A lysine on a helix of a bacterial ABM domain-containing protein is the landmark of this binding site, surrounded by all three heavy-chain loops of the starting binder. That binder is an antibody Fv, made of the variable domains VH and VL.

Target sequence: MQHVLIIHEVEDYQIWKKVFDRATDIRKKAGEISYQVLKYENEPNKIVHFSVWTSITDAKAFFESPELVKIRKEAGVKAPEFIYLEELESGVL

Starting design: VH: QVQLVQSGAEVKKPGASVKVSCKAFGYNFTNYDMHWVRQAPGQGLEWVGWIYIRNGVTNYAQKFQGRVTMTRDTSISTAYMELSRLRSDDTAVYYCARADFFTGVMDIWGQGTMVTVSS VL: DIQMTQSPSSVSASVGDRVTIACRASESTFGFLNWYQQRPGKAPQLLIYADTTLQSGVPSRFSGSGSGTDFTLTINSLQPEDFATYYCQQTFTSPYTFGGGTKLEIK

The two are predicted to dock like this:
């Protein structure tokens, strides 16, 4: 399973969330299978998008596209960090 | 030139299924969505759903979920919409439209396929 | 779902007139508002996308204005070929809803 971890600060969570929800269709088209939206415990506008993808190559092409750069700017995203991961293990305790 | 050519008119009885085809010309078929939009006689436009041609991922309006299936055959640049368990209120012209991956903007439309559902 | 409301449902005007058509969304469409023209018996054609951007090949007498939830299509100096029905559409969130249409009739 291939994962993408995105850490970014957003100017306004409610506006970002509306744009994020709109992007559900295009993320699904690009190969996103599932996701979690998380926040830092004490930094309410520091938002984490952790997702499972069919292909890291497709995920890179999607998130690094000029169109998505523009969409993130309009959503008020600041200083995004993109971390592309391969799963080594998962489990339930 | 860029165009979409749809299959011919269909007359069906209630309970039947219809499969409409939409053949693409003059562009890279796999780079776009295909949307389906219907228009009942004298009525407005109603969005049915989309298919992303490259990988076959679909999204349907909730009203059609469970009755519509959108597919494509990239070897012949053709998209399909199948609607099952037809009712008289499914009588409409069905359009295919090419749309941008990111924006959903429908810049090229087919000529439409009239589907008539009657007893 | 985002409801799209167009007004008026029909308008009658003369060649050379300025016509405005309103479209209201039940919530913000965030720059994803499009306009289509449908001539009688024909498929719709794209006029305007991204709220205000004129599609290539569309005459400059057409313009889109507005943002957020309130939008206007304006036709300056109405021509005989502008006799058609006009639809707004949002492509911000699924389902990609259309307005009910505005039928423009030439006096």

The structures and binding effects described here may be plausible, but all are computed and none is measured. Numbering runs sequentially along each chain, not by an antibody scheme. Binder residues carry VH or VL, and unmarked residues belong to the target.

The landmark, Lys29, forms a salt bridge with VH Asp33 and lies against VH Trp50, Tyr52 and Phe101. Nearby are the acidic Asp25 and a nonpolar patch around Ile26 and Phe62, while the basic Lys18 and Arg22 face VL. Each trial is compared with the reference, the best design so far.

Trial 1. What happens when the starting design takes the replacements VH N59R/F102W?

Prediction: The pair is computed to be strongly favorable and becomes the reference. VH Arg59 turns a hydrogen bond with Asp25 into a salt bridge, despite lying near the positive Lys28. VH Trp102 keeps the phenylalanine's contacts and extends to Ser65, Leu68 and Ile71. Charge pairing and broader packing could both contribute.

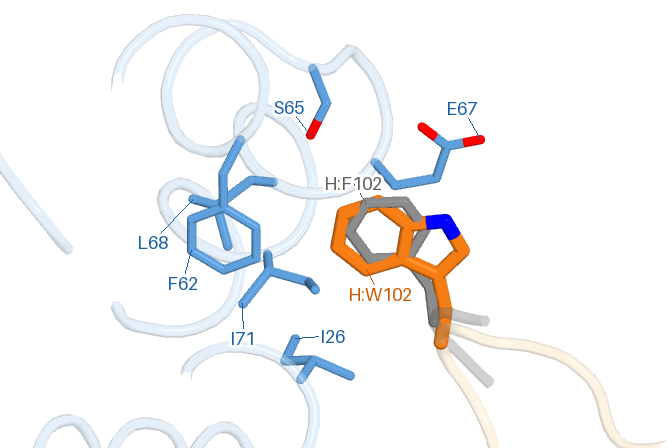
VH F102W, with the old side chain in gray, the new one in orange, and target residues including Ile26, Phe62 and Ile71 in blue. Throughout, dashed lines are the polar contacts of just the one model drawn; the discussion ignores those that don't recur across predictions.

Trial 2. How does VL F92W/S94V fare?

Prediction: It scores far below the reference. VL Trp92 adds contact with Val19, but VL Val94 puts a nonpolar group where serine hydrogen-bonds to Asp25, and VH Trp50 also loses its bond to that residue. Depriving a carboxylate of polar partners may outweigh the added packing.

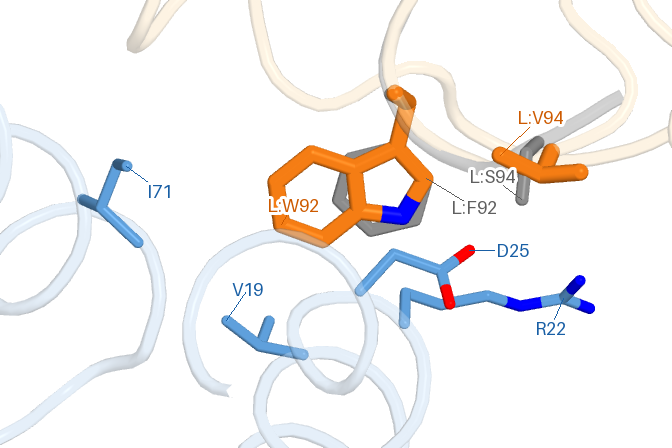
VL F92W/S94V near Val19, Arg22 and Asp25, with the old binder laid onto the new pose.

Trial 3. What comes of VH G104L with VL F30Y?

Prediction: The predicted effect is positive, and both replacements are carried forward. The local contacts do not explain why: VH Leu104 only grazes Arg22 and Lys29, and VL Tyr30 rests on Lys18 as phenylalanine does. Elsewhere, VH gains packing against Asp25, Lys29 and Ala30, while VL Ser94 loses its bond to Asp25.

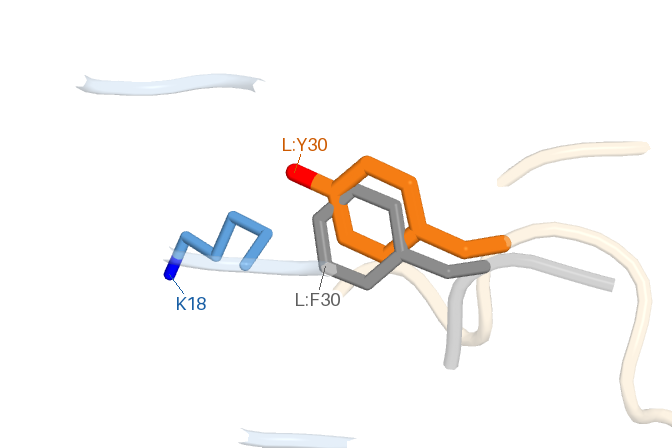
VL F30Y beside Lys18.

Trial 4. Where does VH R59Y/W102E rank?

Prediction: It ranks far lower, and the complex cannot be modelled reliably. The replacements remove a positive partner of Asp25 and put an acid where tryptophan meets nonpolar residues and Glu67. Either could be costly.

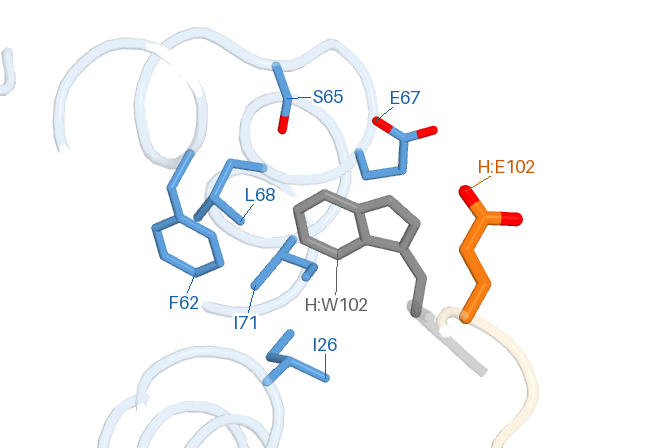
VH W102E with Ile26, Phe62, Glu67 and Ile71.

Trial 5. What does VL Y30L/F32D do?

Prediction: It is predicted to boost binding and becomes the reference. Where tyrosine meets only Lys18, VL Leu30 also reaches Val19 and Arg22, and its backbone hydrogen-bonds to the latter. VL Asp32 adds a salt bridge to the existing contact with Arg22. That arginine gives up two backbone partners in VH, so its new surroundings appear to compensate.

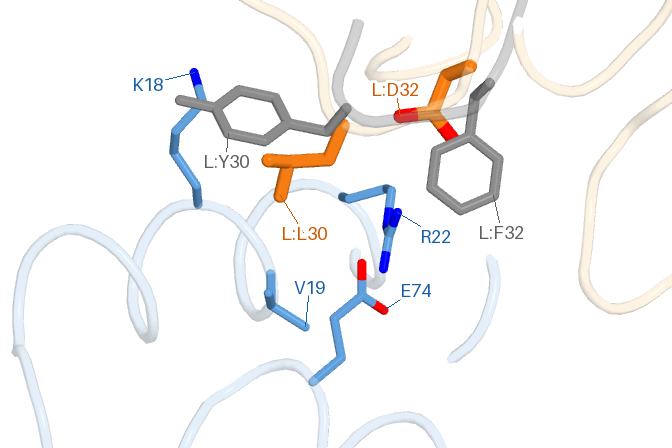
VL Y30L/F32D with Lys18, Val19 and Arg22.

Trial 6. How does VH F101D with VL S28D compare?

Prediction: The combination is computed to be unfavorable. VH Asp101 retains the backbone bond to Lys29 but loses the ring's packing on Ile26, Lys29 and Ala30. VL Asp28 trades a backbone bond to Lys18 for a salt bridge, apparently too little to repay the lost nonpolar contact.

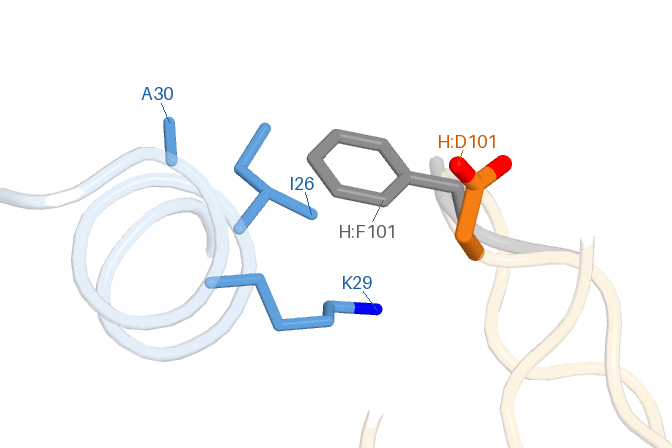
VH F101D beside Ile26, Lys29 and Ala30.

Trial 7. What follows from VH R59K with VL S94F?

Prediction: This variant scores below the reference. VH Lys59 preserves the salt bridge to Asp25, and VL Phe94, like serine, hardly reaches it. The cause is unclear, although VH Phe101 loses contact with Ile26 and VL Ser28 loses its bond to Lys18.

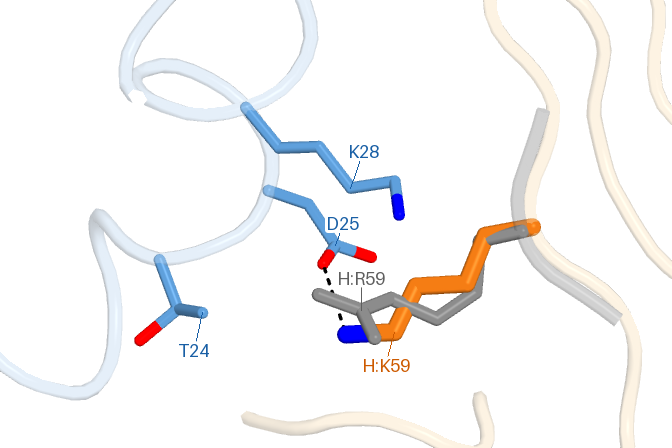
VH R59K with Thr24, Asp25 and Lys28.

Trial 8. What is the effect of VH W102F with VL T93S?

Prediction: The computed effect is about neutral. VH Phe102 keeps Ile26 and Glu67 and picks up Leu68, while letting go of Phe62, Ser65 and Ile71. VL Ser93 loses only a glancing contact with Asp21. The smaller ring seems sufficient, which suggests, without isolating it, that VH Arg59 matters more in trial 1.

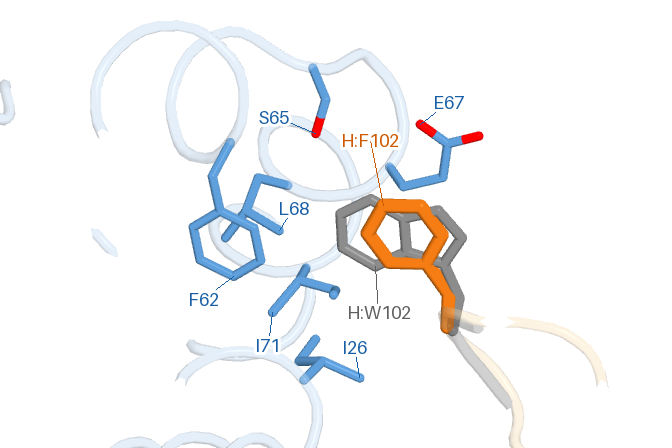
VH W102F among Ile26, Phe62, Glu67 and Leu68.

Trial 9. How does the design respond to VH R59I with VL S28G?

Prediction: It ranks lower. VH Ile59 still lies against Asp25 and Lys28 but cannot form a salt bridge, and the bond from VH Trp50 to Asp25 disappears. VL Gly28 loses the backbone bond to Lys18. Packing alone seems a poor substitute for these polar links.

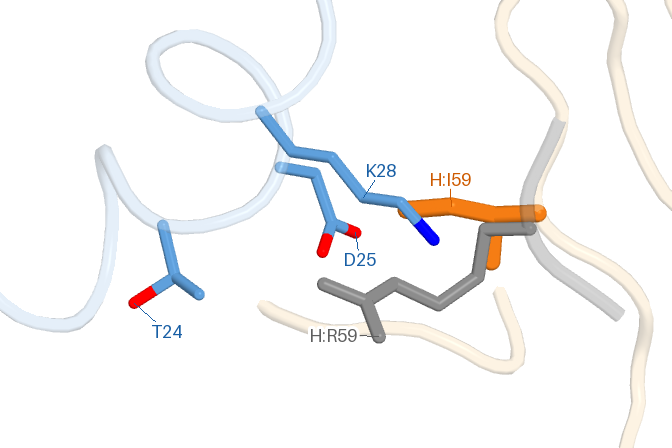
VH R59I beside Thr24, Asp25 and Lys28.

Trial 10. What about VL F92T/S94D?

Prediction: The predicted effect is negative. VL Thr92 keeps contact with Arg22 but no longer reaches Lys18, and VL Asp94 brings a negative charge close to Asp25. Reduced packing and repulsion are both reasonable explanations.

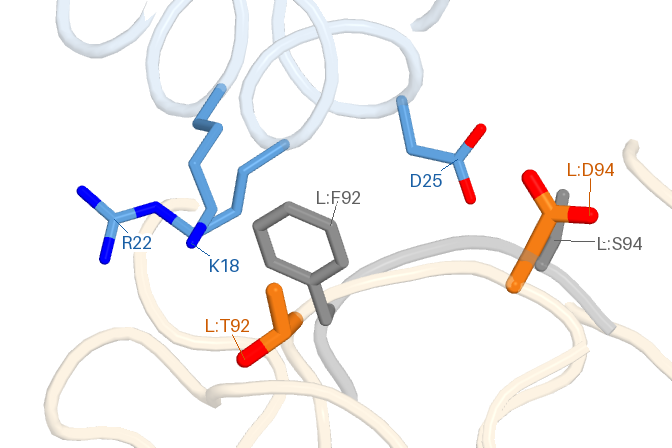
VL F92T/S94D with Lys18, Arg22 and Asp25.

Trial 11. Where does VH D100S with VL S94R land?

Prediction: It scores far below the reference. VL Arg94 makes a salt bridge to Asp25, which serine scarcely touches, but VH Arg59 loses its own. The two arginines may compete for one carboxylate. VH position 100 stays marginal to Lys29, though removing its charge could also matter.

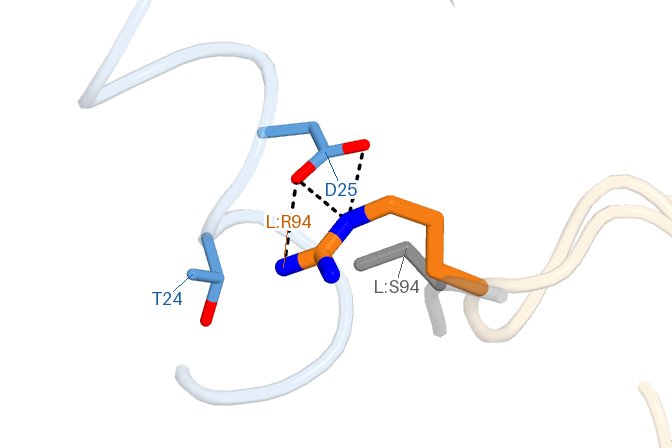
VL S94R beside Thr24 and Asp25.

Trial 12. What results from VH Y52N with VL L30F?

Prediction: The pair is predicted to diminish binding sharply. VH Asn52 still meets Lys29, but has no ring to lay along its hydrocarbon stem. VL Phe30 contacts only Lys18, giving up leucine's hold on Val19 and Arg22. The penalty may come from either chain.

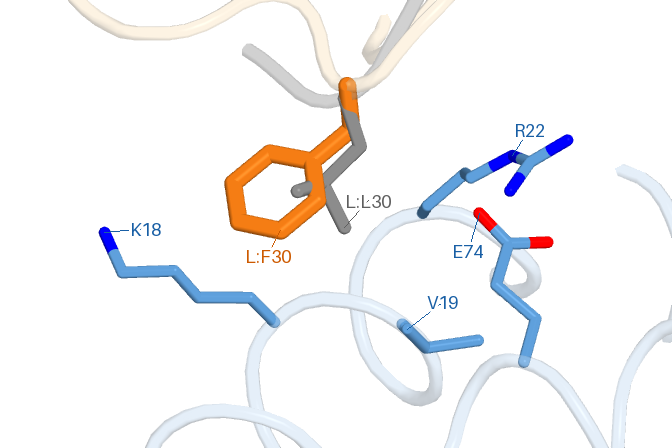
VL L30F with Lys18, Val19 and Arg22.

Trial 13. How does VH R59K/F101Y fare?

Prediction: It ranks about level with the reference, which stays in place. VH Lys59 maintains the salt bridge to Asp25. VH Tyr101 still packs against Ile26 and Lys29 and adds hydrogen bonds to the backbone of Ile26 and Ala30. Keeping the charge and the ring appears enough, which casts suspicion on VL Phe94 in trial 7.

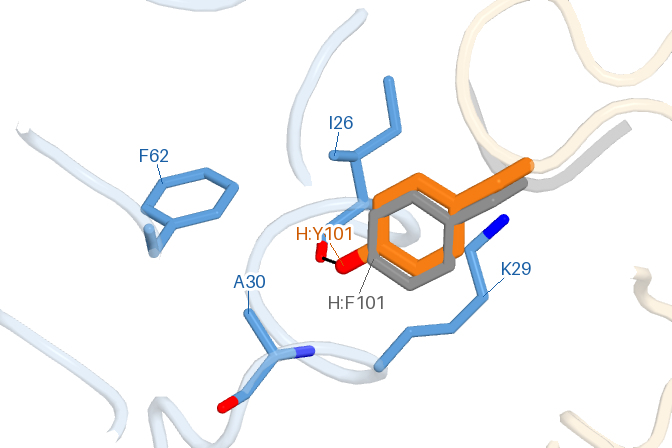
VH F101Y among Ile26, Lys29, Ala30 and Phe62.

Trial 14. What happens with VH Y52D and VL L30Q?

Prediction: They are computed to be strongly unfavorable. No dependable pose emerges, so the new contacts are unknown. Both replacements put polar groups where the reference uses nonpolar surface, against Lys29 in one case and Lys18, Val19 and Arg22 in the other, which may explain the drop.

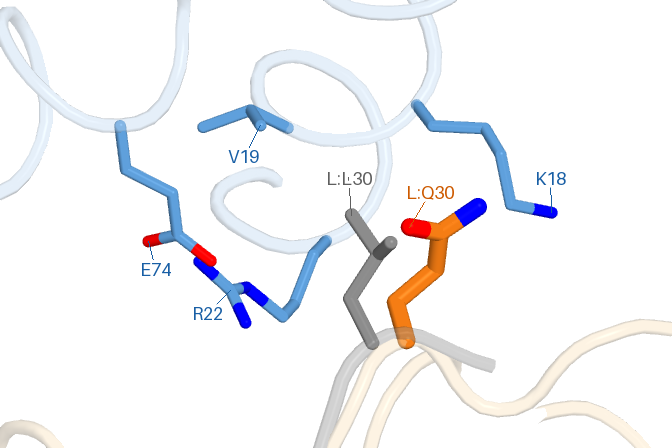
VL L30Q near Lys18, Val19 and Arg22, with the variant laid onto the earlier design's pose.

Trial 15. How does VH V57Y with VL D32V compare?

Prediction: Predicted binding is essentially unchanged, and neither replacement is kept. VH Tyr57 shifts contact from Lys28 to Lys29. VL Val32 stays against Arg22 without the salt bridge, so that bridge is either dispensable or offset by other changes.

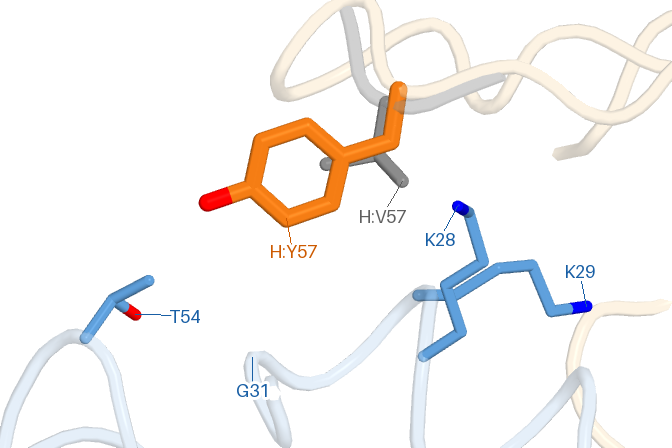
VH V57Y near Lys28, Lys29 and Gly31.

Trial 16. What does VH Y52R/R59N do?

Prediction: It ranks far lower, and its placement on the target is uncertain. Arginine replaces a ring beside the like-charged Lys29, while asparagine removes a charge that pairs with Asp25. An electrostatic mismatch is plausible, but there are no reliable contacts to confirm it.

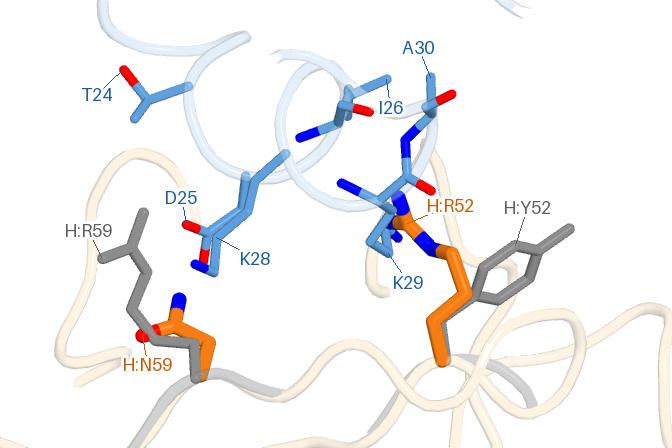
VH Y52R/R59N near Asp25, Lys28 and Lys29, with the variant laid onto the earlier design's pose.

Trial 17. What comes of VH F101Q with VL L30W?

Prediction: The predicted effect is strongly negative. VH Gln101 keeps only the backbone bond to Lys29, losing the ring's packing. VL Trp30, like the other aromatic residues tried there, meets Lys18 alone and misses Val19 and Arg22. Both losses probably contribute.

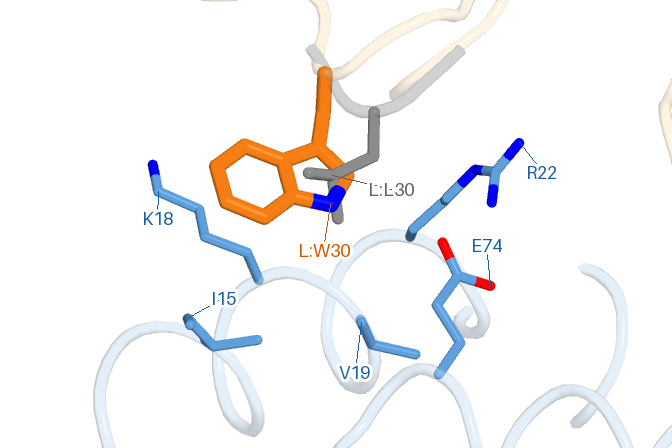
VL L30W with Ile15, Lys18, Val19 and Arg22.

The best design overall is the one from trial 5. It carries VH N59R/F102W/G104L and VL F30L/F32D, and its predicted binding ranks far higher than that of the start.

Final design: VH: QVQLVQSGAEVKKPGASVKVSCKAFGYNFTNYDMHWVRQAPGQGLEWVGWIYIRNGVTRYAQKFQGRVTMTRDTSISTAYMELSRLRSDDTAVYYCARADFWTLVMDIWGQGTMVTVSS VL: DIQMTQSPSSVSASVGDRVTIACRASESTLGDLNWYQQRPGKAPQLLIYADTTLQSGVPSRFSGSGSGTDFTLTINSLQPEDFATYYCQQTFTSPYTFGGGTKLEIK

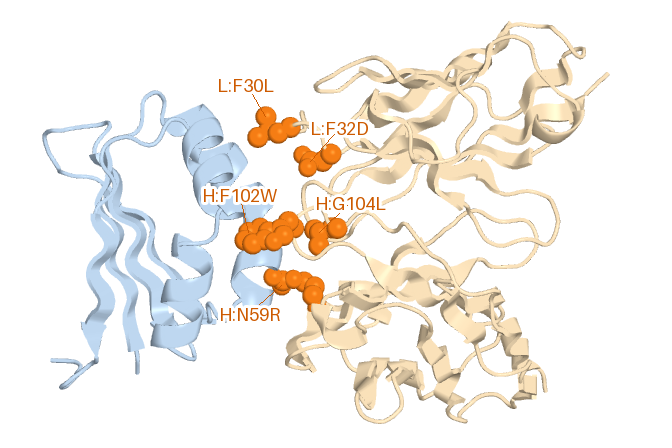
The whole final complex, with the target in pale blue, the binder in pale orange and the side chains that differ from the start as orange spheres.

Because the replacements come in pairs, the preferences of single positions remain inferences. Opposite Asp25, the predictions favor a positive side chain at VH 59, arginine or lysine, alongside hydrogen bonds from VH Trp50 and VL Tyr96. Around Lys29 and the Ile26 patch they favor rings: tyrosine at VH 52, phenylalanine or tyrosine at VH 101, and tryptophan or phenylalanine at VH 102. VH Asp33, never varied, supplies the countercharge to Lys29. Across Lys18, Val19 and Arg22 they favor leucine at VL 30 and phenylalanine at VL 92, with aspartate or valine tolerated at VL 32.

The predictions weigh against trading those rings for nonaromatic polar or charged side chains, removing the charge at VH 59, or putting a ring at VL 30. They also favor leaving the small serine at VL 94, since every variant that replaces it ranks lower, even one that gains a salt bridge there.